Mutations in an antibody Fv against a Bacteroidota virulence factor

The target is a quorum-sensing-regulated virulence factor from Bacteroidota, or possibly one domain of it: MTLNDNSPMPWGKYKGEKMVNVPAAYLMWLYDNNKCNAEVQAYIEDNMGALKEEIRQSGRRYVQRT

The starting Fv, numbered sequentially along each chain, is: VH: EVQLVESGGGLVQPGGSLRLSCAASGFTIDDYSMSWVRQAPGKGLEWVSVISYRGNTEYADSVKGRFTISRHNSKNTLYLQMNSLRAEDTAVYYCARNRVTGLVWGQGTTVTVSS VL: DIVMTQSPSFLSASVGDRVTITCRASQGVNNNYNAWYQQKPGKAPKLLIYAYNKLKSGVPSRFSGSGSGTEFTLTISSLQPEDFATYYCQQSKDRYTLTFGQGTKLEIK

A model of the two together, with the target as the first chain:
């Protein structure tokens, strides 16, 4: 299953939120700590540049991910 | 299109040095972990080294202290500095982009270490 | 470190046969980081299965993966002539360090 920005987060603290609304810092924490399943990890990898930019700009969410 | 193109392989004497390069296109190199994987003639695949997207490095025990992985982000290029080369380092060296949906491989560059 | 041991190392089979290749980890591993590759002589490895049981787009459905924990399996349900190759399992302890099995050479009987 391929997640996009409108897909619900499938588990965890932000379960059910649109992926675009899940905080970038939370997603990167999951990634850095090997807490992802394959579909969430693929979403993060597909959006790595945007997630890194959101973190650099203190969590703003005006950058379209996918 | 994602592409990885290795270069810098060649013939070198034991104790010598080579630097391998891997030019990446179609993606930003520091958005991913990047690996070197080698294959000796007639043998299996052997992981050599990784640089994480954050820049942390790891090495196989067989190359620790002799090889250094690095990258130049503005050139979108991965490197493997190989020092104190031994005959057992003879292999095709592949550059690879790490991803949960599978590695993306380059075409390989051949390193031959022979007296 | 994680050691991946494939069995068998060599397999002789006929077109149409069902074959199974097993890969065992020396300790428990994350299924998300298990993959299978096919390699033909002179070529870079080609991805077949990722995340232990996900079929790569464009790979024929006769290939399947299964397993968990310490044991992972690649199955080819009906061998085709183009399937004679060497197969590698790949695992990582985390998403950074990689380990390959020693390979399984599949030859025509």
């Amino acid at each position: 299953m391929t997640l996009n920005d409108n897909s619900p987060m499938p588990w965890g603290k932000y379960k059910g939120e649109k992926m675009v609304n899940v905080p970038a810092a939370y997603l990167m924490w999951l990634y850095d700590n090997n807490k992802c399943n394959a579909e969430v990890q693929a979403y993060i990898e597909d959006n790595m540049g945007a997630l890194k930019e959101e973190i650099r700009q203190s969590g703003r969410r005006y950058v379209q991910r996918t | 299109e994602v592409q990885l193109v290795e270069s810098g392989g060649g013939l070198v004497q034991p104790g010598g040095s080579l630097r391998l390069s891997c030019a990446a296109s179609g993606f930003t190199i520091d958005d991913y972990s990047m690996s070197w994987v080698r294959q000796a003639p007639g043998k299996g695949l052997e992981w050599v080294s990784v640089i994480s997207y954050r820049g942390n490095t790891e090495y196989a025990d067989s190359v620790k202290g002799r090889f250094t992985i690095s990258r130049h982000n503005s050139k979108n290029t991965l490197y493997l500095q190989m020092n104190s080369l031994r005959a057992e380092d003879t292999a095709v060296y592949y550059c690879a982009r790490n991803r949960v949906t599978g590695l993306v491989w380059g075409q390989g560059t051949t390193v031959t270490v022979s007296s | 470190d994680i050691v991946m041991t494939q069995s068998p190392s060599f397999l002789s089979a006929s077109v149409g046969d069902r074959v199974t290749i097993t890969c065992r980890a020396s300790q428990g591993v994350n299924n998300n980081y298990n993959a299978w590759y096919q390699q033909k002589p002179g070529k870079a490895p080609k991805l077949l299965i990722y995340a232990y049981n996900k079929l790569k787009s464009g790979v024929p459905s006769r290939f399947s993966g299964s397993g968990s924990g310490t044991e992972f399996t690649l199955t080819i349900s009906s061998l085709q002539p183009e399937d004679f190759a060497t197969y590698y399992c790949q695992q990582s302890k985390d998403r950074y360090t990689l380990t390959f099995g020693q390979g399984t050479k599949l030859e025509i009987k």

All structures and binding outcomes here are computed, and none has been checked by experiment.

The first variant combines heavy Y32T and Y53L. In the starting design, which serves as the baseline, heavy Tyr32 packs against target Glu45 and hydrogen-bonds to its backbone. Heavy Tyr53 lies against target Met28, Tyr31 and Met48 and hydrogen-bonds to Asp32. The variant is a poorer predicted binder, and the model cannot place it reliably on the target. Removing both rings may cost too much packing, though their effects cannot be separated.

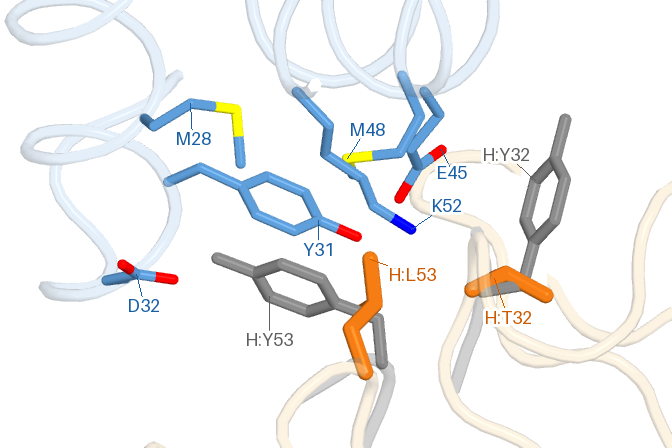
Heavy Y32T and Y53L are overlaid on the baseline pose near target Met28, Tyr31, Asp32, Glu45 and Met48, with old side chains gray, new ones orange and target residues blue. Here and below, any dashes link polar atoms that lie close in one sampled model; some don't hold up in repeat predictions, and the text doesn't count them.

Heavy D31I is tested with light N32Y and Y96H. Heavy Asp31 touches target Met48 and forms a salt bridge with Lys52. Light Asn32 hydrogen-bonds to the target Cys36 backbone and rests on Asn37, while light Tyr96 has no consistent contact. This combination is less likely to bind, by the model, and its position is uncertain. Isoleucine cannot pair with Lys52, which is one possible cause.

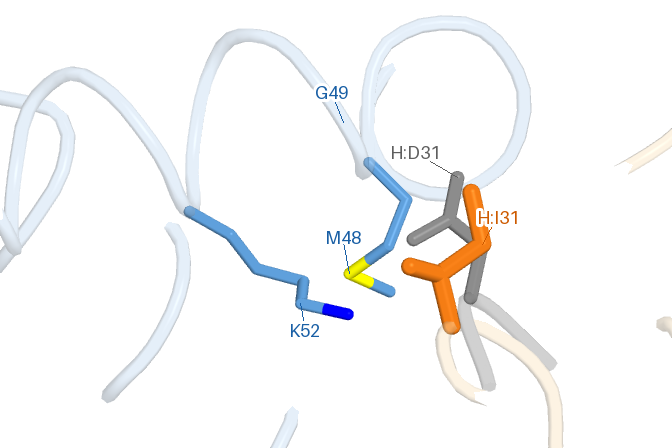
Heavy D31I is overlaid on the baseline pose beside target Met48, Gly49 and Lys52.

Heavy Y53K alone replaces the CDR-H2 ring that contacts target Met28, Tyr31, Asp32 and Met48. The result is inferior by the score, with no dependable binding geometry. Lysine could in principle pair with Asp32, but a flexible, charged chain is probably a poor substitute for a flat ring on this largely hydrophobic patch.

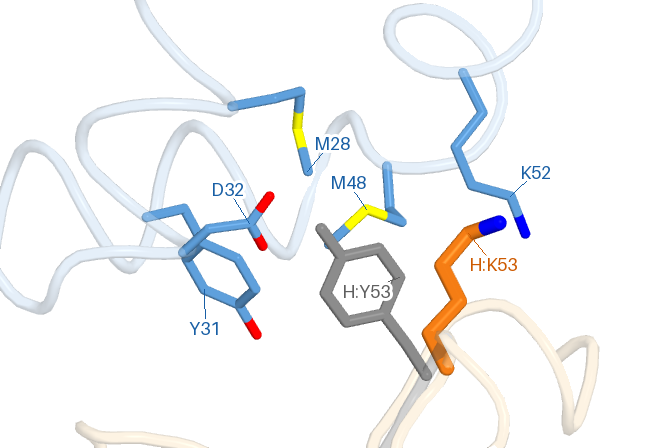
Heavy Y53K is overlaid on the baseline pose among target Met28, Tyr31, Asp32 and Met48.

Heavy S33N is paired with light R95K. Heavy Ser33 makes no lasting contact, whereas light Arg95, in CDR-L3, packs on target Tyr31, hydrogen-bonds to its backbone and forms a salt bridge with Asp32. The pair gives a better predicted binder, and both mutations enter the baseline. Heavy Asn33 now hydrogen-bonds to target Tyr31. Light Lys95 retains the Tyr31 contacts and trades the salt bridge for a hydrogen bond to target Asn34. The new polar contacts plausibly outweigh the lost one, but neither mutation can be credited alone.

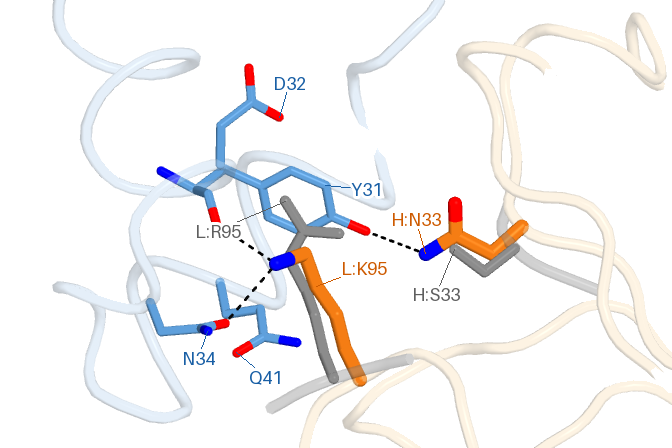
Light R95K and heavy S33N are shown with target Tyr31, Asp32, Asn34 and Gln41.

Another variant carries heavy Y53V and R54H with light K95W. Heavy Tyr53 contacts target Met28, Tyr31 and Asp32, heavy Arg54 forms a salt bridge with Asp32, and light Lys95 engages Tyr31 and Asn34. It is expected to be a weaker binder, and no convincing complex emerges. The mutations remove a ring and positive charge around target Tyr31 and Asp32, which may leave that region poorly anchored.

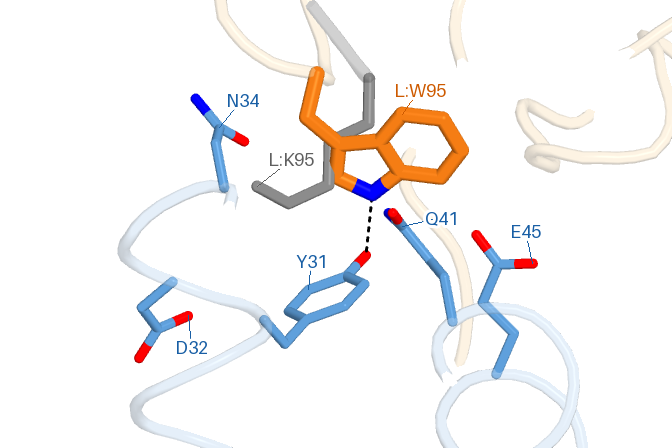
Light K95W is shown near target Tyr31, Asp32, Asn34 and Gln41.

Heavy V100L is combined with light Y33V. Heavy Val100, in CDR-H3, sits against target Ala38, Gln41 and Ala42, with its backbone hydrogen-bonded to Glu45. Light Tyr33 hydrogen-bonds to target Gln41 in this baseline. By the score, the variant is inferior. Heavy Leu100 keeps the backbone bond but loses Ala42, and light Val33 has no steady partner. Leucine may fit the small alanines less closely than a beta-branched residue does, although the light-chain mutation could also contribute.

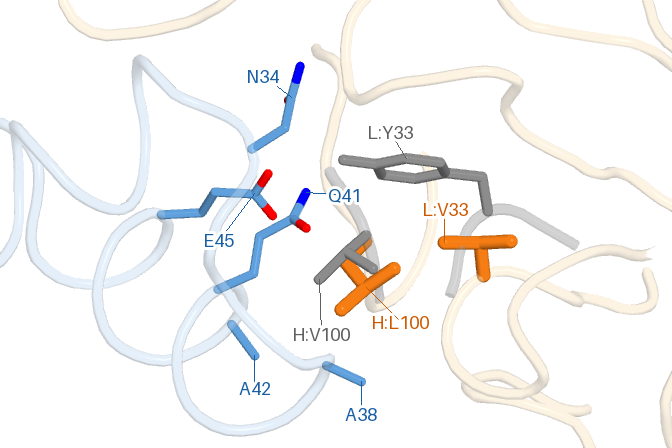
Heavy V100L and light Y33V are shown with target Ala38, Gln41, Ala42 and Glu45.

Heavy Y53N puts a small amide in place of the tyrosine that packs on target Met28 and Tyr31 and hydrogen-bonds to Asp32. Binding is far less likely, by the model, and the Fv has no reliable placement. Asparagine can still donate a hydrogen bond, so the result suggests that the reach and surface of the ring matter here.

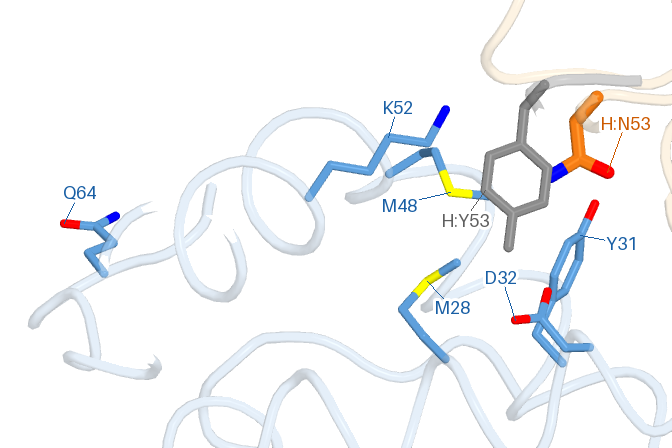
Heavy Y53N is shown with target Met28, Tyr31, Asp32 and Met48.

Heavy Y32W, N33R and R99K are introduced together. Heavy Tyr32 contacts target Glu45, heavy Asn33 hydrogen-bonds to target Tyr31, and heavy Arg99 only grazes Glu45 and Asp46. The variant is a much poorer predicted binder whose contacts cannot be assigned with confidence. Larger side chains at adjacent CDR-H1 positions may crowd the interface, but the cause is not isolated.

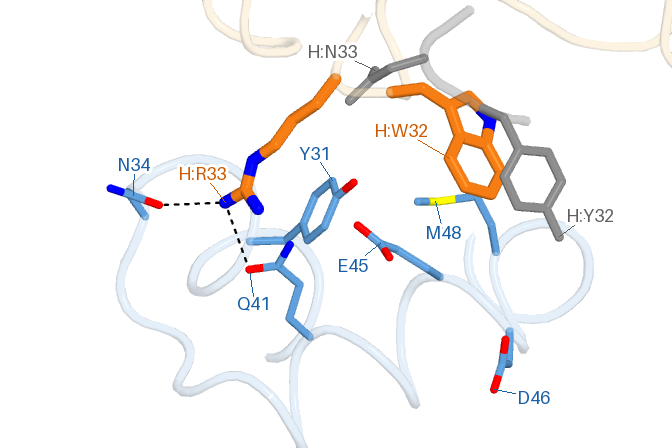
Heavy Y32W and N33R are shown near target Tyr31, Gln41, Glu45 and Met48.

Heavy D30P accompanies heavy Y53R. Heavy Asp30 holds target Lys52 through a backbone hydrogen bond and a salt bridge, and heavy Tyr53 contacts Met28, Tyr31 and Asp32. A far weaker binder is expected, with no well-defined pose. Proline removes the charge and constrains the loop, while arginine probably shares the shortcomings of lysine at heavy position 53.

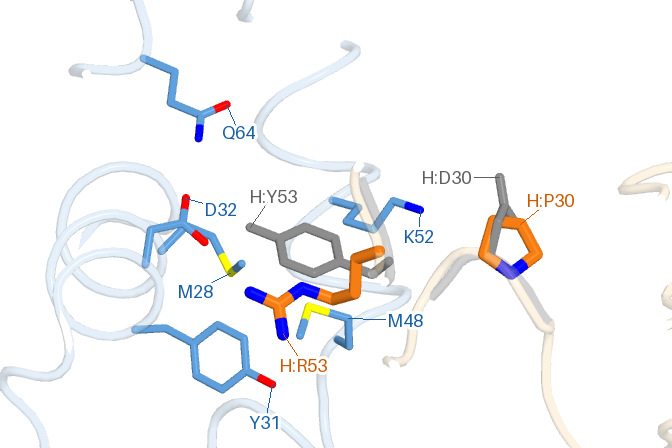
Heavy Y53R and D30P are overlaid on the baseline pose near target Met28, Tyr31, Asp32 and Lys52.

Heavy Y32H changes only the CDR-H1 tyrosine that rests on target Glu45 and hydrogen-bonds to its backbone. This variant is far superior by the score and becomes the baseline. Heavy His32 makes just marginal contact with Glu45, so the contacts do not explain the gain. A smaller ring may let the neighboring loops settle more comfortably. That would fit the earlier tryptophan result, while the threonine variant is hard to interpret because it also lacks heavy Tyr53.

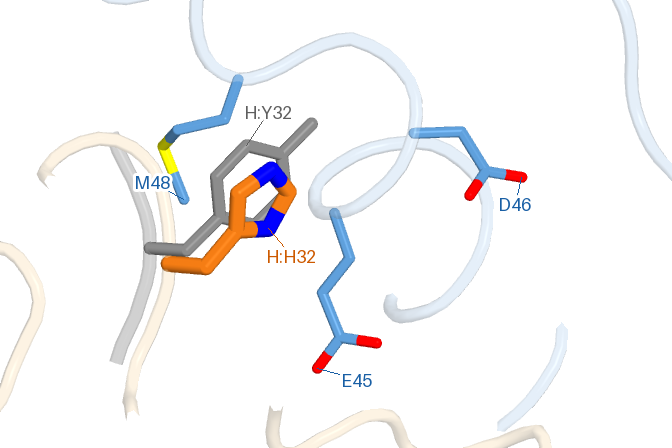
Heavy Y32H is shown beside target Glu45, Asp46 and Met48.

Light N32Q, Y33N and K54F alter CDR-L1 and CDR-L2. Light Asn32 now lies against target Asn37 and Ala38, light Tyr33 packs on and hydrogen-bonds to Gln41, and light Lys54 has no regular contact. The variant is expected to be a stronger binder, and all three mutations are carried forward. Light Gln32 keeps Ala38 and light Asn33 loses Gln41, while light Phe54 and Ala51 both gain packing against target Met1. Aromatic rings suit methionine, so this new patch is a plausible, though unisolated, source of the improvement.

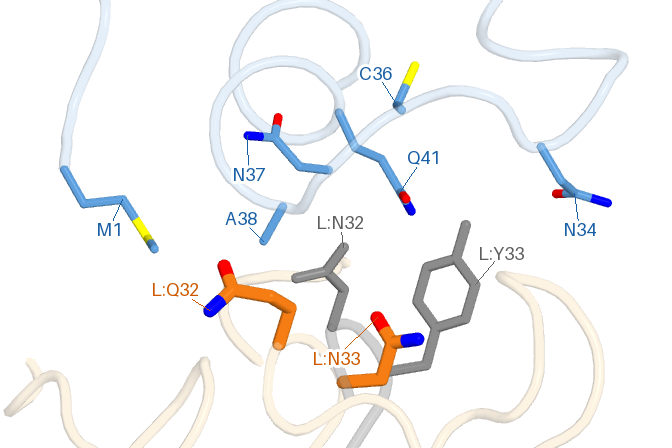
Light N32Q and Y33N are shown near target Asn34, Asn37, Ala38 and Gln41.

Heavy D31S is tested with light F54Y and D94E. Heavy Asp31 contacts target Met48 and pairs with Lys52, light Phe54 packs on Met1, and light Asp94 brushes Asn34. The outcome is a much poorer predicted binder. Heavy Ser31 keeps Met48, but both it and heavy Asp30 now lack a salt bridge to Lys52. Light Tyr54 scarcely reaches Met1, light Ala51 loses it, light Glu94 has no stable contact, and light Lys95 loses its bond to the target Tyr31 backbone. Heavy Arg99 gains a salt bridge to target Asp46 and light Tyr96 packs on Tyr31, but these apparently fail to offset the losses at Lys52 and Met1.

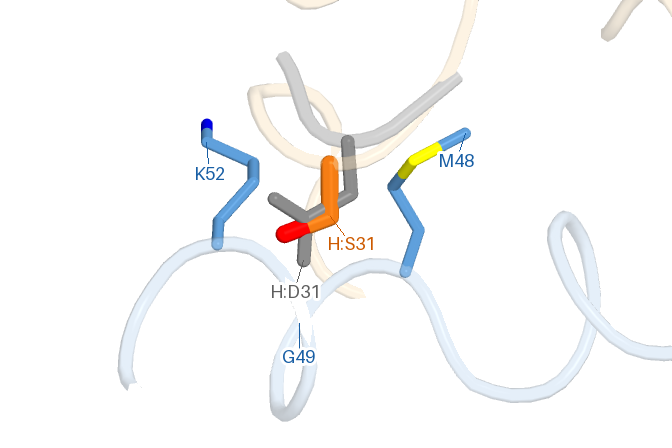
Heavy D31S is shown with target Met48, Gly49 and Lys52.

Heavy Y53K is applied to the current baseline, where the tyrosine contacts target Met28, Tyr31, Asp32 and Met48. It is far inferior by the score and again yields no trustworthy complex. The mutations adopted since the earlier test do not appear to relieve the dependence on this ring.

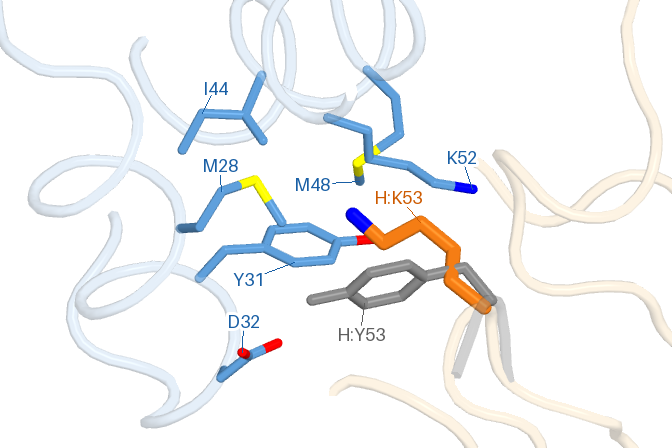
Heavy Y53K is overlaid on the baseline pose near target Met28, Tyr31, Asp32, Ile44 and Met48.

Heavy D30E, Y53N and V100I form the next variant. Heavy Asp30 pairs with target Lys52, heavy Tyr53 covers the patch around Met28, and heavy Val100 contacts Ala38, Gln41, Ala42 and Glu45. By the model, it is much less likely to bind. Heavy Glu30 hardly touches Lys52, heavy Asn53 exchanges the ring's contacts for a backbone hydrogen bond to Lys52, and light Ala51 loses Met1. Heavy Ile100 preserves the valine's contacts, so the other mutations are likelier causes, especially Y53N, which also fares badly alone.

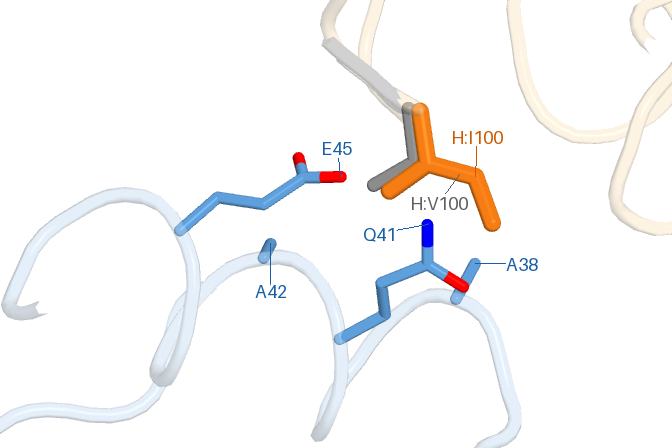
Heavy V100I is shown against target Ala38, Gln41, Ala42 and Glu45.

Heavy D31T, N33I and R54G replace residues that respectively contact target Met48 and Lys52, hydrogen-bond to Tyr31, and form a salt bridge with Asp32. The variant is expected to be a much weaker binder, and its docking is unresolved. None of the new side chains can form a salt bridge, and isoleucine cannot replace the amide's hydrogen bond, so the penalty may be cumulative.

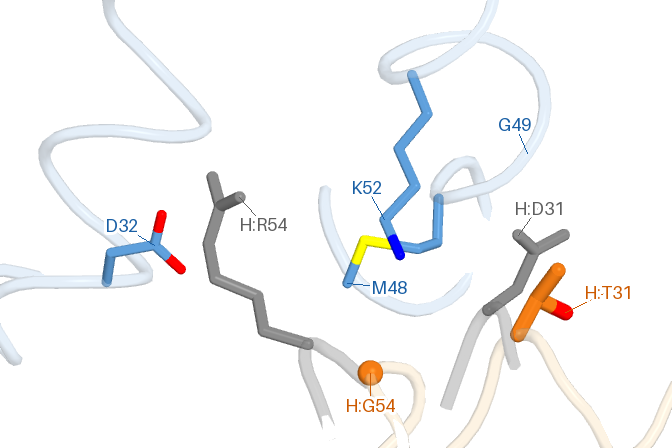
Heavy D31T and R54G are shown near target Asp32, Met48 and Lys52.

Heavy R54K substitutes lysine for the arginine paired with target Asp32. The variant is about equal by the score, and the baseline keeps arginine. Heavy Lys54 maintains the salt bridge, although light Ala51 loses contact with target Met1. Either positive side chain seems adequate here.

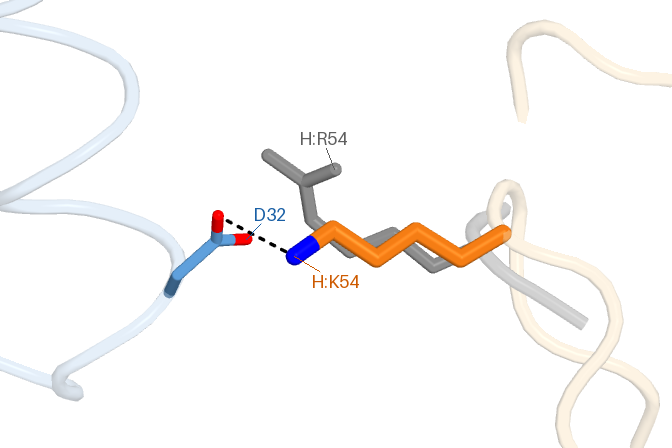
Heavy R54K is shown with target Asp32.

The best design carries heavy Y32H and S33N and light N32Q, Y33N, K54F and R95K. It is a far better predicted binder than the start, with a confidently modelled interface, and its sequence is: VH: EVQLVESGGGLVQPGGSLRLSCAASGFTIDDHNMSWVRQAPGKGLEWVSVISYRGNTEYADSVKGRFTISRHNSKNTLYLQMNSLRAEDTAVYYCARNRVTGLVWGQGTTVTVSS VL: DIVMTQSPSFLSASVGDRVTITCRASQGVNNQNNAWYQQKPGKAPKLLIYAYNFLKSGVPSRFSGSGSGTEFTLTISSLQPEDFATYYCQQSKDKYTLTFGQGTKLEIK

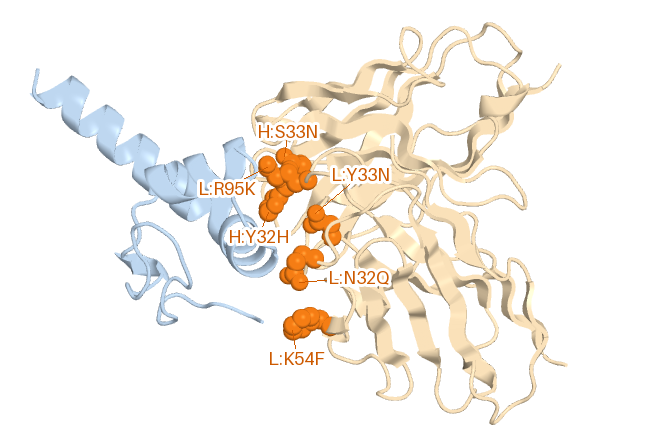
The whole final complex is shown with the target pale blue, the binder pale orange and side chains that differ from the start as orange spheres.

Against this target, the predictions favor tyrosine at heavy position 53, covering the helical patch of target Met28, Tyr31 and Met48 and hydrogen-bonding to Asp32. Complementary charges flank it: heavy Asp30 and Asp31 for target Lys52, and arginine or lysine at heavy 54 for target Asp32. Heavy Asn33 and light Lys95 supply hydrogen bonds around target Tyr31 and Asn34. Valine at heavy 100 suits target Ala38, Gln41 and Ala42, and isoleucine keeps the same contacts. Histidine is clearly preferred to tyrosine at heavy 32, despite making little contact. On the light chain, Gln32 rests on target Ala38, and Tyr50, Ala51 and Phe54 offer a hydrophobic surface to target Met1.

The predictions argue most firmly against replacing heavy Tyr53 with a charged or small polar residue. With less certainty, since the evidence comes from combined mutations, they also disfavor aliphatic residues there, bulky ones at heavy 32 and 33, changes to the aspartates facing target Lys52, and loss of the positive charge facing target Asp32.